# Designing a minibinder against PyrR

The target is the bifunctional pyr operon transcriptional regulator/uracil phosphoribosyltransferase PyrR from a Verrucomicrobiota bacterium.

Target sequence: MDEHTTPPTPDEIEAAIGNLVEDIANRHNQTESLAIIGIANGGIALAQSLRKRIGEKLGCKIPTGSVDIAFHRDDIARNPIPKISSPTDIPVEVDGADIILVDDVIYTGRSVRAAINELFDIGRPNRIELAVLYDRGGRKLPMRPDYCAFVRKHTDDHQVEITLDPENPQNHAITVS

Starting binder: GLSEPVRKMIAFLGLVIRHYYTSKEVFKKYAEYREAAETARDRAILYLLLKEAIKVVRAKEAQ

The two are predicted to dock like this:
Amino acid sequence: MDEHTTPPTPDEIEAAIGNLVEDIANRHNQTESLAIIGIANGGIALAQSLRKRIGEKLGCKIPTGSVDIAFHRDDIARNPIPKISSPTDIPVEVDGADIILVDDVIYTGRSVRAAINELFDIGRPNRIELAVLYDRGGRKLPMRPDYCAFVRKHTDDHQVEITLDPENPQNHAITVS
Amino acid sequence: GLSEPVRKMIAFLGLVIRHYYTSKEVFKKYAEYREAAETARDRAILYLLLKEAIKVVRAKEAQ
């Protein structure tokens, strides 16, 4: 049997999200301009959970938005890609802000690079940090998350899929296939 | 037919081209029109217009 077939449980996922909230809130408790941007589509649910819960801990509303990286993917070429996409929507003043980019999984780093590009197209942030739930390894770029819940290396022939349900945490799932 | 928020942002881009605006002023108008937008398509168009407006601001700053 494969020793790596025990994915995190819904309770472990929820606890891990709580740890991300604590870590970010602790590091940014004196940050004047903090915003949280989800990388679509996988990062949106996590970004919303983090934004709400960090805001509660810091006693403020944290601006949020999303980045669609569909036009920057290199895998579109010959494959059909009928994907529902969350168009880029950044109602956040990026100039001088500390930005937490949020994705569910980091793999090659290409999505992160594209998201950074989009942010610099509209402003000059003070700092960009990366928060992910799952680092599956397989980087093709020199990037790593600043906040990471799970680190599990997989070969390129595996797919990691994350489902987050903020309203019903027992539906959280991480699937490796 | 362009929606009203999109038409307003296009008109504002014209002002950014002809006059001096800061990145903060441009972003404030984008946020205002984005709030008024009713569809994801309009919000996507507004974002592209924001990018164009910021390019103009930066080009003028570089002169």
């Amino acid at each position: 049997m494969d020793e790596h077939t025990t994915p995190p449980t819904p309770d472990e996922i929820e606890a891990a999200i709580g740890n991300l909230v604590e870590d970010i809130a602790n590091r940014h408790n004196q940050t004047e301009s903090l915003a949280i941007i989800g990388i679509a589509n996988g990062g949106i649910a996590l970004a919303q959970s983090l934004r709400k819960r960090i805001g509660e801990k810091l006693g403020c509303k944290i601006p949020t938005g999303s980045v669609d990286i569909a036009f920057h993917r290199d895998d579109i070429a010959r494959n059909p890609i009928p994907k529902i996409s969350s168009p880029t929507d950044i109602p956040v003043e990026v100039d001088g802000a500390d930005i937490i980019l949020v994705d569910d999984v980091i793999y090659t780093g290409r999505s992160v690079r594209a998201a950074i590009n989009e942010l610099f197209d509209i402003g000059r942030p003070n700092r960009i940090e990366l928060a992910v739930l799952y680092d599956r390894g397989g980087r093709k770029l020199p990037m790593r998350p600043d906040y990471c819940a799970f680190v599990r290396k997989h070969t390129d022939d595996h797919q990691v899929e994350i489902t987050l349900d903020p309203e019903n945490p027992q539906n959280h799932a991480i699937t490796v296939s | 037919g362009l929606s009203e928020p999109v038409r307003k942002m296009i008109a504002f881009l014209g002002l950014v081209i002809r006059h001096y605006y800061t990145s903060k002023e441009v972003f404030k108008k984008y946020a205002e029109y984005r709030e008024a937008a009713e569809t994801a398509r309009d919000r996507a168009i507004l974002y592209l217009l924001l990018k164009e407006a910021i390019k103009v601001v930066r080009a003028k700053e570089a002169q």

Every structure and binding effect described here is computed rather than measured.

## Helices 2 and 3

Binder Phe27 rests against target Pro91, Val92 and Glu93, while binder Arg58 hydrogen-bonds to the target backbone at Phe120, Asp121 and Gly123, near Arg124. Does mutating phenylalanine 27 to methionine and arginine 58 to glutamate improve predicted binding?

No, it makes it worse, and no reliable complex emerges. Losing the ring or arginine's hydrogen-bond donors could be responsible. The starting design remains the running best.

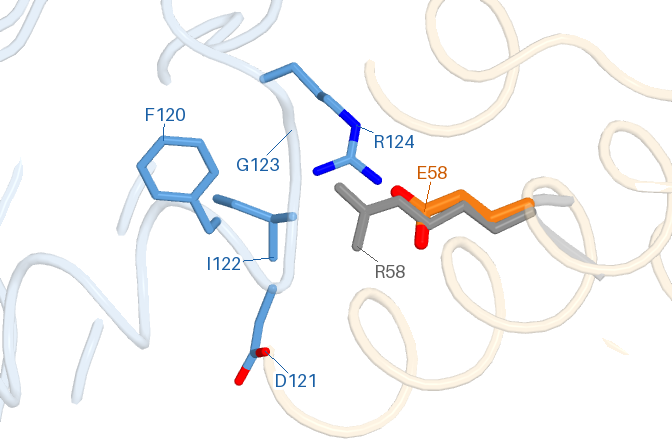
Arginine 58 to glutamate, overlaid on the earlier pose, with the old side chain gray, the new one orange and target Phe120 through Arg124 blue. Throughout, dashed lines are the polar contacts of just the one model drawn; only those that persist from model to model count as bonds in the text.

Binder Arg43 grazes target Asp89. May I ask whether arginine 43 to lysine is bad news for predicted binding?

No, neither good nor bad. Lysine keeps the charge and only brushes target Thr88 and Asp89. Arginine stays.

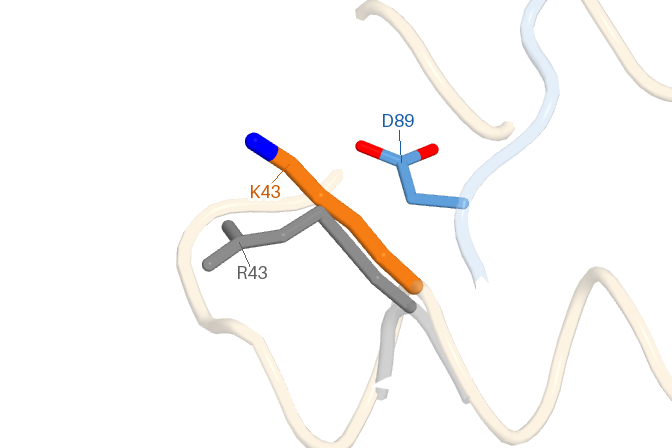
Arginine 43 to lysine beside target Asp89.

Binder Arg34 forms a salt bridge with target Asp89 and lies against Pro91. Would the arginine 34 to histidine variant be a stronger or weaker candidate?

Far stronger, the prediction suggests, and it becomes the running best. His34 hydrogen-bonds to target Asp89 and nestles against it and Pro91, while binder Arg43 gains a salt bridge to Asp89. The compact ring may make room for that pairing.

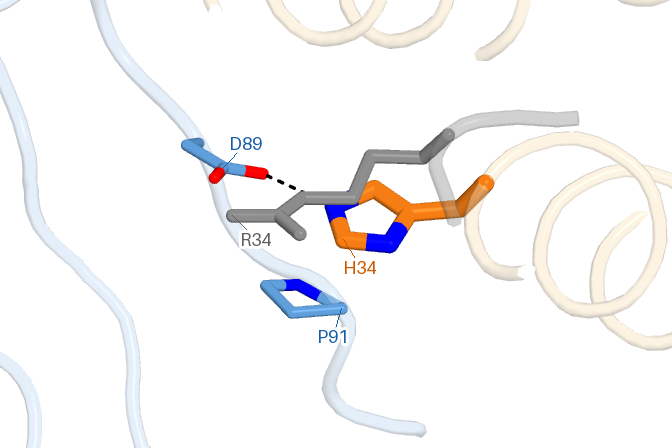
Arginine 34 to histidine beside target Asp89 and Pro91.

## Around target Ile122

Binder Leu50 leans on target Ile122, while binder Glu52 has no lasting target contact. Does mutating leucine 50 to arginine and glutamate 52 to alanine improve modelled binding?

No, it makes it far worse, leaving no dependable pose. A charge beside hydrophobic Ile122 may be costly in this design, but the pair cannot assign blame.

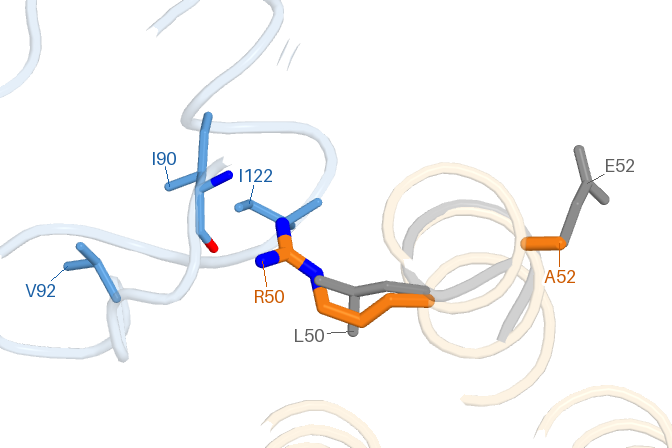
Leucine 50 to arginine and glutamate 52 to alanine, overlaid on the earlier pose with target Ile90, Val92 and Ile122.

Binder Glu32 also lacks a steady target partner. Is glutamate 32 to lysine, with leucine 50 to arginine at the target Ile122 contact, bad news for predicted binding?

Yes, very bad news, and the binder's placement is again uncertain. Suspicion falls on the shared arginine.

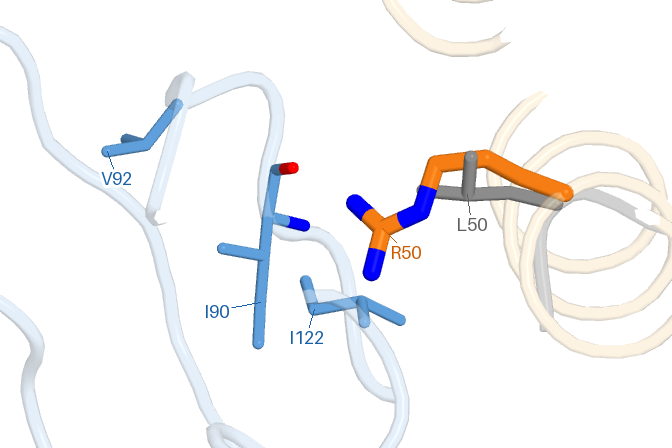
Leucine 50 to arginine, overlaid on the earlier pose with target Ile90, Val92 and Ile122.

Would leucine 50 to arginine alone, changing that same contact with target Ile122, make a stronger or weaker candidate?

Far weaker, by prediction, with no trustworthy pose. This mutation suffices to do the damage in this background, so leucine stays.

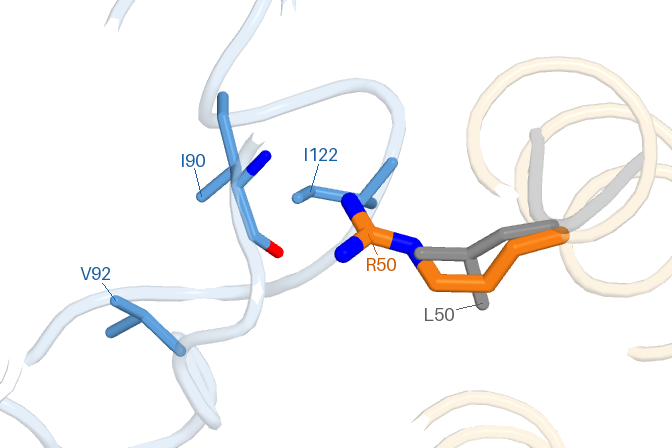
Leucine 50 to arginine alone, overlaid on the earlier pose with target Ile90, Val92 and Ile122.

## The scaffold and the target loop around Pro91

Binder Val6, in helix 1, makes no regular target contact. Does valine 6 to isoleucine improve predicted binding?

No, it is roughly neutral and is not kept. Isoleucine engages the target no more than valine does.

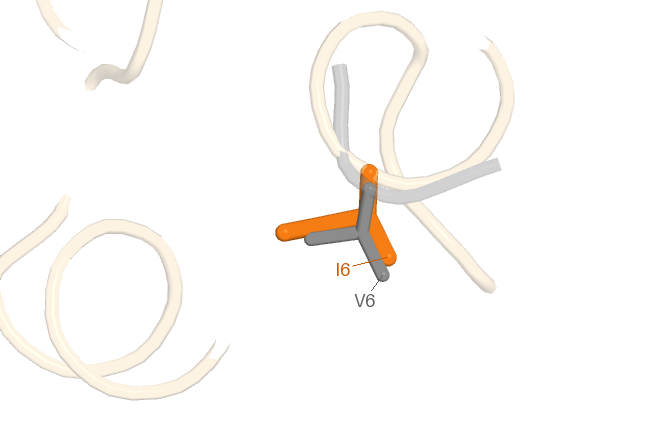
Valine 6 to isoleucine, with no target residue close enough to draw.

Binder His34 touches target Pro91 and hydrogen-bonds to Asp89. May I ask whether histidine 34 to tryptophan is bad news for modelled binding?

Yes, very bad news. Tryptophan keeps those contacts, but binder Arg43 loses its salt bridge to target Asp89. Like arginine before it, the larger side chain may crowd that pairing. Histidine stays.

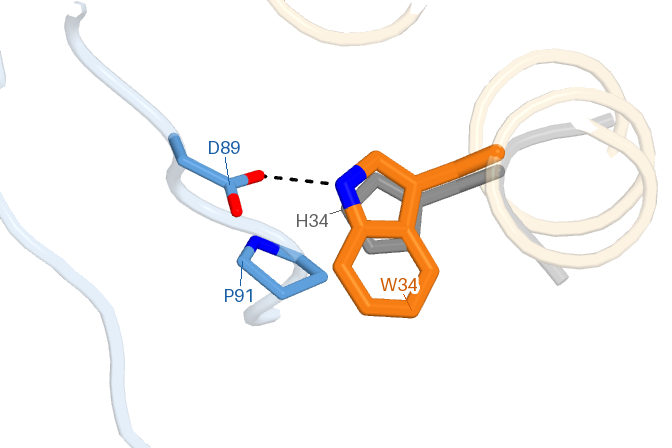
Histidine 34 to tryptophan beside target Asp89 and Pro91.

In binder helix 3, Ala40 has no steady target contact and Leu50 meets target Ile122. Would alanine 40 to proline with leucine 50 to arginine make a stronger or weaker candidate?

Far stronger, the prediction says, and both mutations enter the running best. Arg50 still meets target Ile122 and hydrogen-bonds to the backbone of Ile90 and Val92, although binder Arg58 loses its bond to target Asp121's backbone. Since Arg50 alone fares badly, Pro40 makes the difference without a steady contact of its own. It may stiffen the beginning of helix 3, positioning arginine to reach the loop's carbonyls.

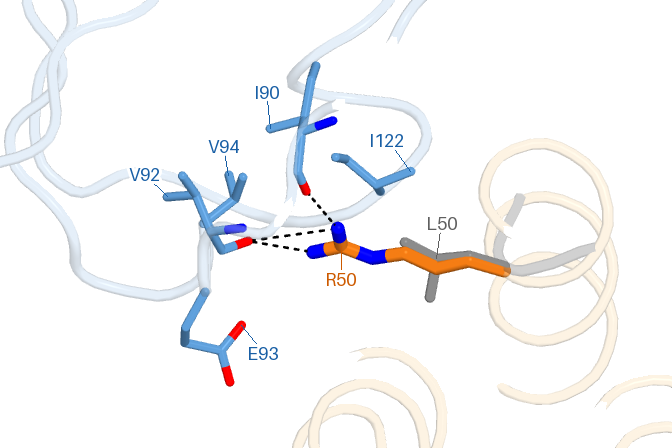
Leucine 50 to arginine among target Ile90, Val92, Glu93, Val94 and Ile122.

Binder Lys24, in helix 2, skims target Glu93, while binder Pro40 has no target partner. Does mutating lysine 24 to arginine and proline 40 to isoleucine improve predicted binding?

No, it makes it far worse, with no reliable pose. This fits Arg50 needing proline's support, though two things change at once.

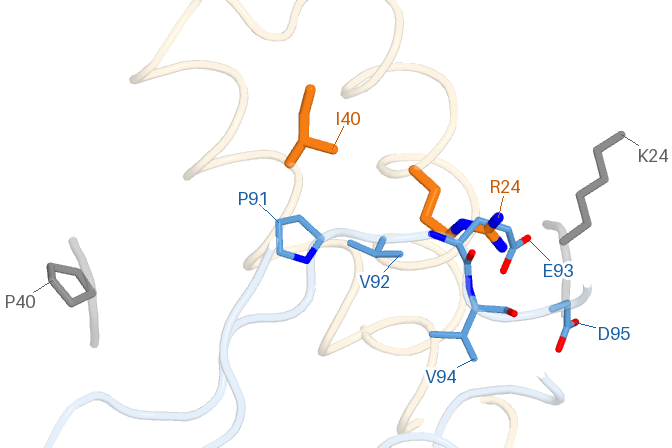
Proline 40 to isoleucine and lysine 24 to arginine, overlaid on the earlier pose with target Pro91 through Asp95.

Binder Ser23, in helix 2, hydrogen-bonds to target Asp95. Is serine 23 to asparagine bad news for computed binding?

No, neither good nor bad. Asparagine rests on target Asp95 and bonds to Ile122's backbone, while binder Arg58 regains its bond to target Asp121. Gains and losses apparently cancel, and serine stays.

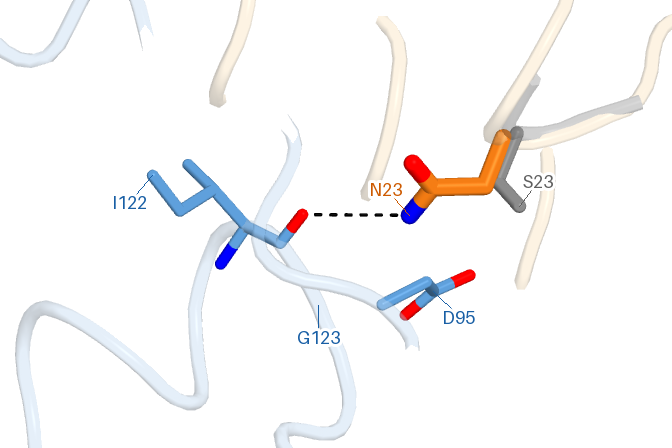
Serine 23 to asparagine beside target Asp95, Ile122 and Gly123.

Binder Phe27 covers target Pro91, Val92 and Glu93. Would the phenylalanine 27 to glutamine variant be a stronger or weaker candidate?

Far weaker, as modelled. Glutamine hydrogen-bonds to target Ile122's backbone but gives up the loop packing, which a polar bond seemingly cannot replace.

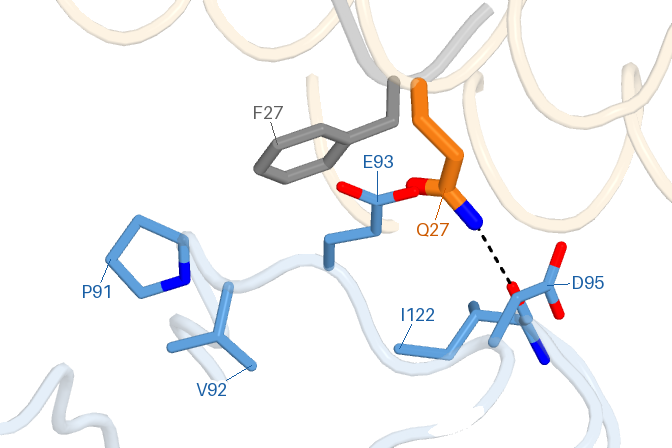
Phenylalanine 27 to glutamine among target Pro91, Val92, Glu93, Asp95 and Ile122.

## The target helix and the interface rim

Binder Tyr47, in helix 3, presses against target Thr88, Ile90 and Ile122 and hydrogen-bonds to Glu118. Does tyrosine 47 to tryptophan improve predicted binding?

No, it makes it far worse. The packing persists and binder Arg58 regains its bond to target Asp121, but the bond to Glu118 disappears. That loss, or the added bulk, probably explains the drop.

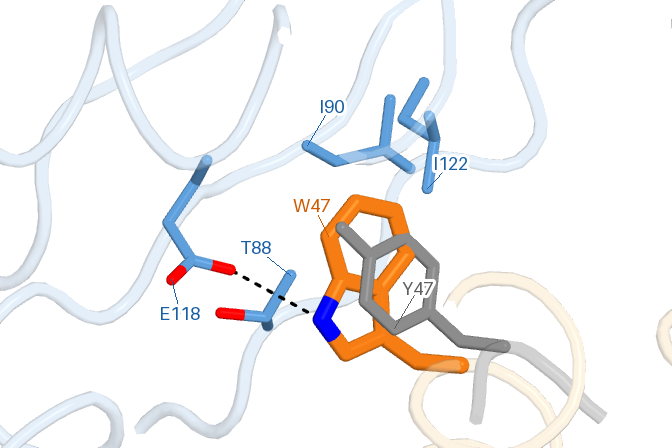
Tyrosine 47 to tryptophan among target Thr88, Ile90, Glu118 and Ile122.

Binder Glu35, in helix 2, has no persistent target contact. May I ask whether glutamate 35 to aspartate is bad news for predicted binding?

No, neither good nor bad. The shorter acid keeps the charge and likewise finds no target partner. Glutamate stays.

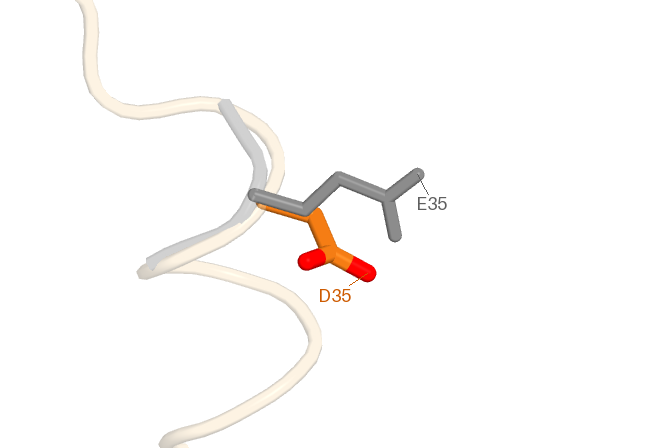
Glutamate 35 to aspartate, with no target residue close enough to draw.

Binder Lys24 only brushes target Glu93. Would lysine 24 to arginine alone make a stronger or weaker candidate?

Neither; it is predicted to be equivalent and is not kept. Arginine makes the same glancing contact, which points to proline 40 to isoleucine as the trouble in the earlier pair.

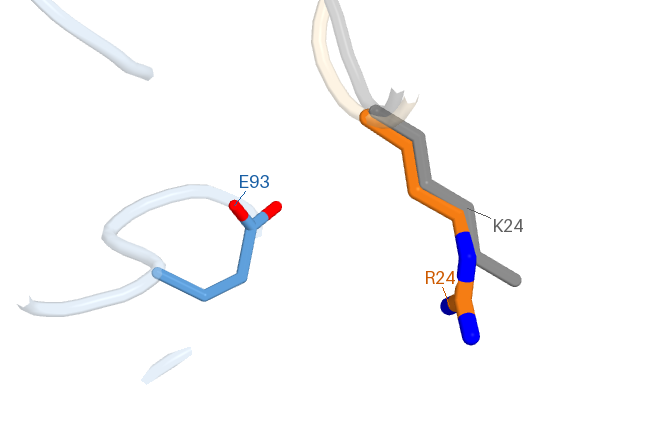
Lysine 24 to arginine beside target Glu93.

Binder Tyr30 lies against target Ile90 and Pro91, hydrogen-bonding to Ile90's backbone. Binder Lys51 forms salt bridges with target Glu118 and Asp121 and touches Ile122. Does mutating tyrosine 30 to phenylalanine and lysine 51 to leucine improve modelled binding?

No, it makes it far worse. Phe30 keeps the packing without the hydrogen bond, and Leu51 merely touches target Asp121, whose backbone bond to binder Arg58 returns. The lost polar interactions probably matter, but their shares are unknown.

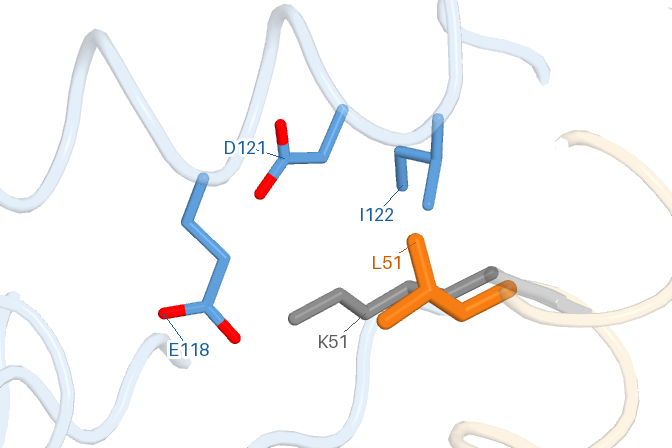
Lysine 51 to leucine beside target Glu118, Asp121 and Ile122.

Binder Tyr20 sits in a loop without steady target contact, while binder Tyr47 meets target Thr88, Ile90, Glu118 and Ile122. Is tyrosine 20 to arginine with tyrosine 47 to histidine bad news for predicted binding?

No, it is good news, and both join the running best. His47 lets go of target Ile90 but keeps Thr88, Ile122 and the Glu118 hydrogen bond. Arg20 finds no lasting partner. A smaller polar ring may fit better, or extra positive charge may suit this acidic patch; neither mutation is tested alone.

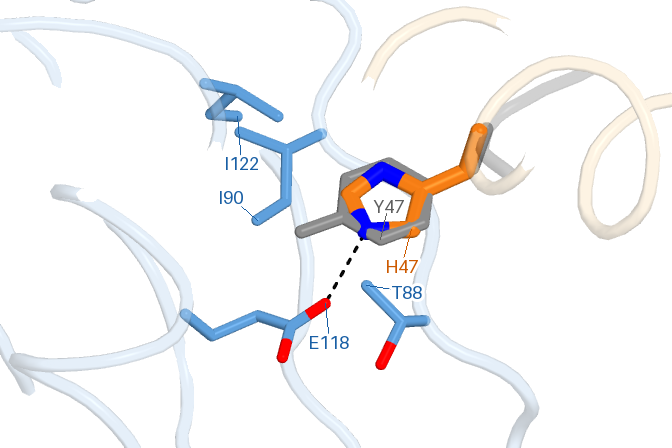
Tyrosine 47 to histidine among target Thr88, Ile90, Glu118 and Ile122.

## The rings of binder helix 2

Binder Phe27 covers target Pro91 through Glu93, and binder Tyr30 touches target Pro91 and bonds to Ile90's backbone. Would phenylalanine 27 to lysine with tyrosine 30 to valine make a stronger or weaker candidate?

Far weaker, by prediction, and no convincing complex forms. Removing both rings probably strips away much of the surface that holds the target loop.

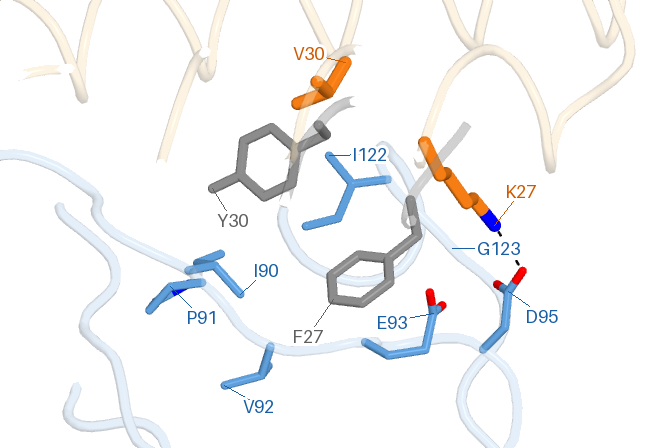
Phenylalanine 27 to lysine and tyrosine 30 to valine near target Ile90 through Glu93, Asp95, Ile122 and Gly123.

Binder Tyr30 and His34 both touch target Pro91, bonding to Ile90's backbone and to Asp89 respectively. Does mutating tyrosine 30 to arginine and histidine 34 to methionine improve predicted binding?

No, it makes it far worse, leaving the pose uncertain. Flexible chains probably cannot reproduce the rings' fit and hydrogen bonds, though either mutation could dominate.

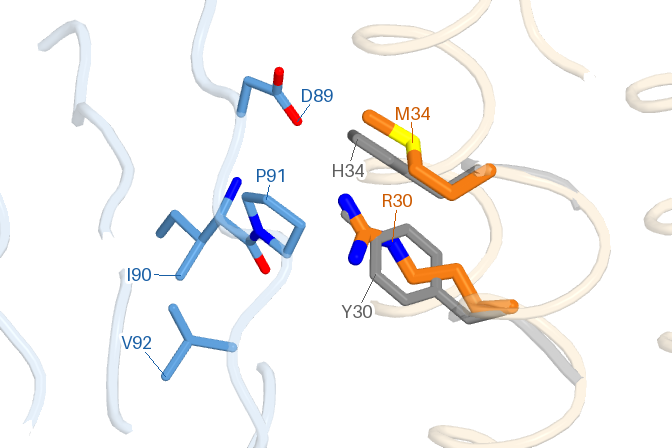
Tyrosine 30 to arginine and histidine 34 to methionine, overlaid on the earlier pose with target Asp89 through Val92.

## The whole interface

The overall best design, predicted to be far better than the start, carries tyrosine 20 to arginine, arginine 34 to histidine, alanine 40 to proline, tyrosine 47 to histidine and leucine 50 to arginine.

Final binder: GLSEPVRKMIAFLGLVIRHRYTSKEVFKKYAEYHEAAETPRDRAILHLLRKEAIKVVRAKEAQ

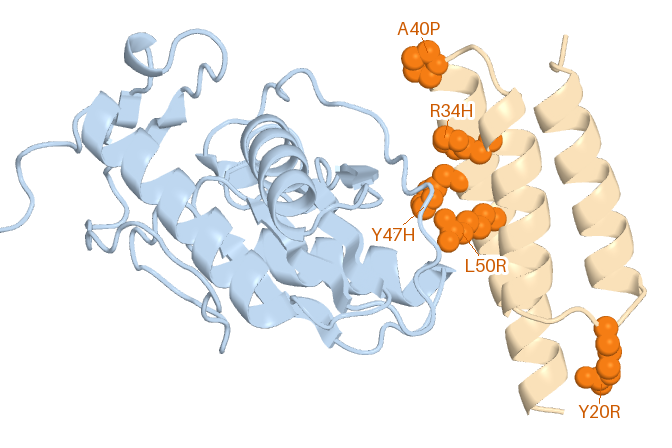
The final complex, with the target pale blue, the binder pale orange and side chains that differ from the start as orange spheres.

Along the target loop from Asp89 to Glu93, the predictions favor rings on the binder: Phe27 for packing, Tyr30 for packing and a backbone hydrogen bond, and compact His34, which shares target Asp89 with binder Arg43. Binder Arg50 reaches this loop's backbone too, but is favored only alongside Pro40.

At the target helix, they favor a modest ring at binder position 47 that bonds to target Glu118, and positive Lys51 facing target Glu118 and Asp121. The binder also retains hydrophobic Ile54 against target Ile122 and Arg58 as a donor to the target backbone, though positions 51, 54 and 58 are never tested alone.

The predictions discourage tryptophan at binder position 34 or 47, replacing the ring at 27, and stripping out polar contacts. Conservative mutations at the rim or away from the target are expected to change little.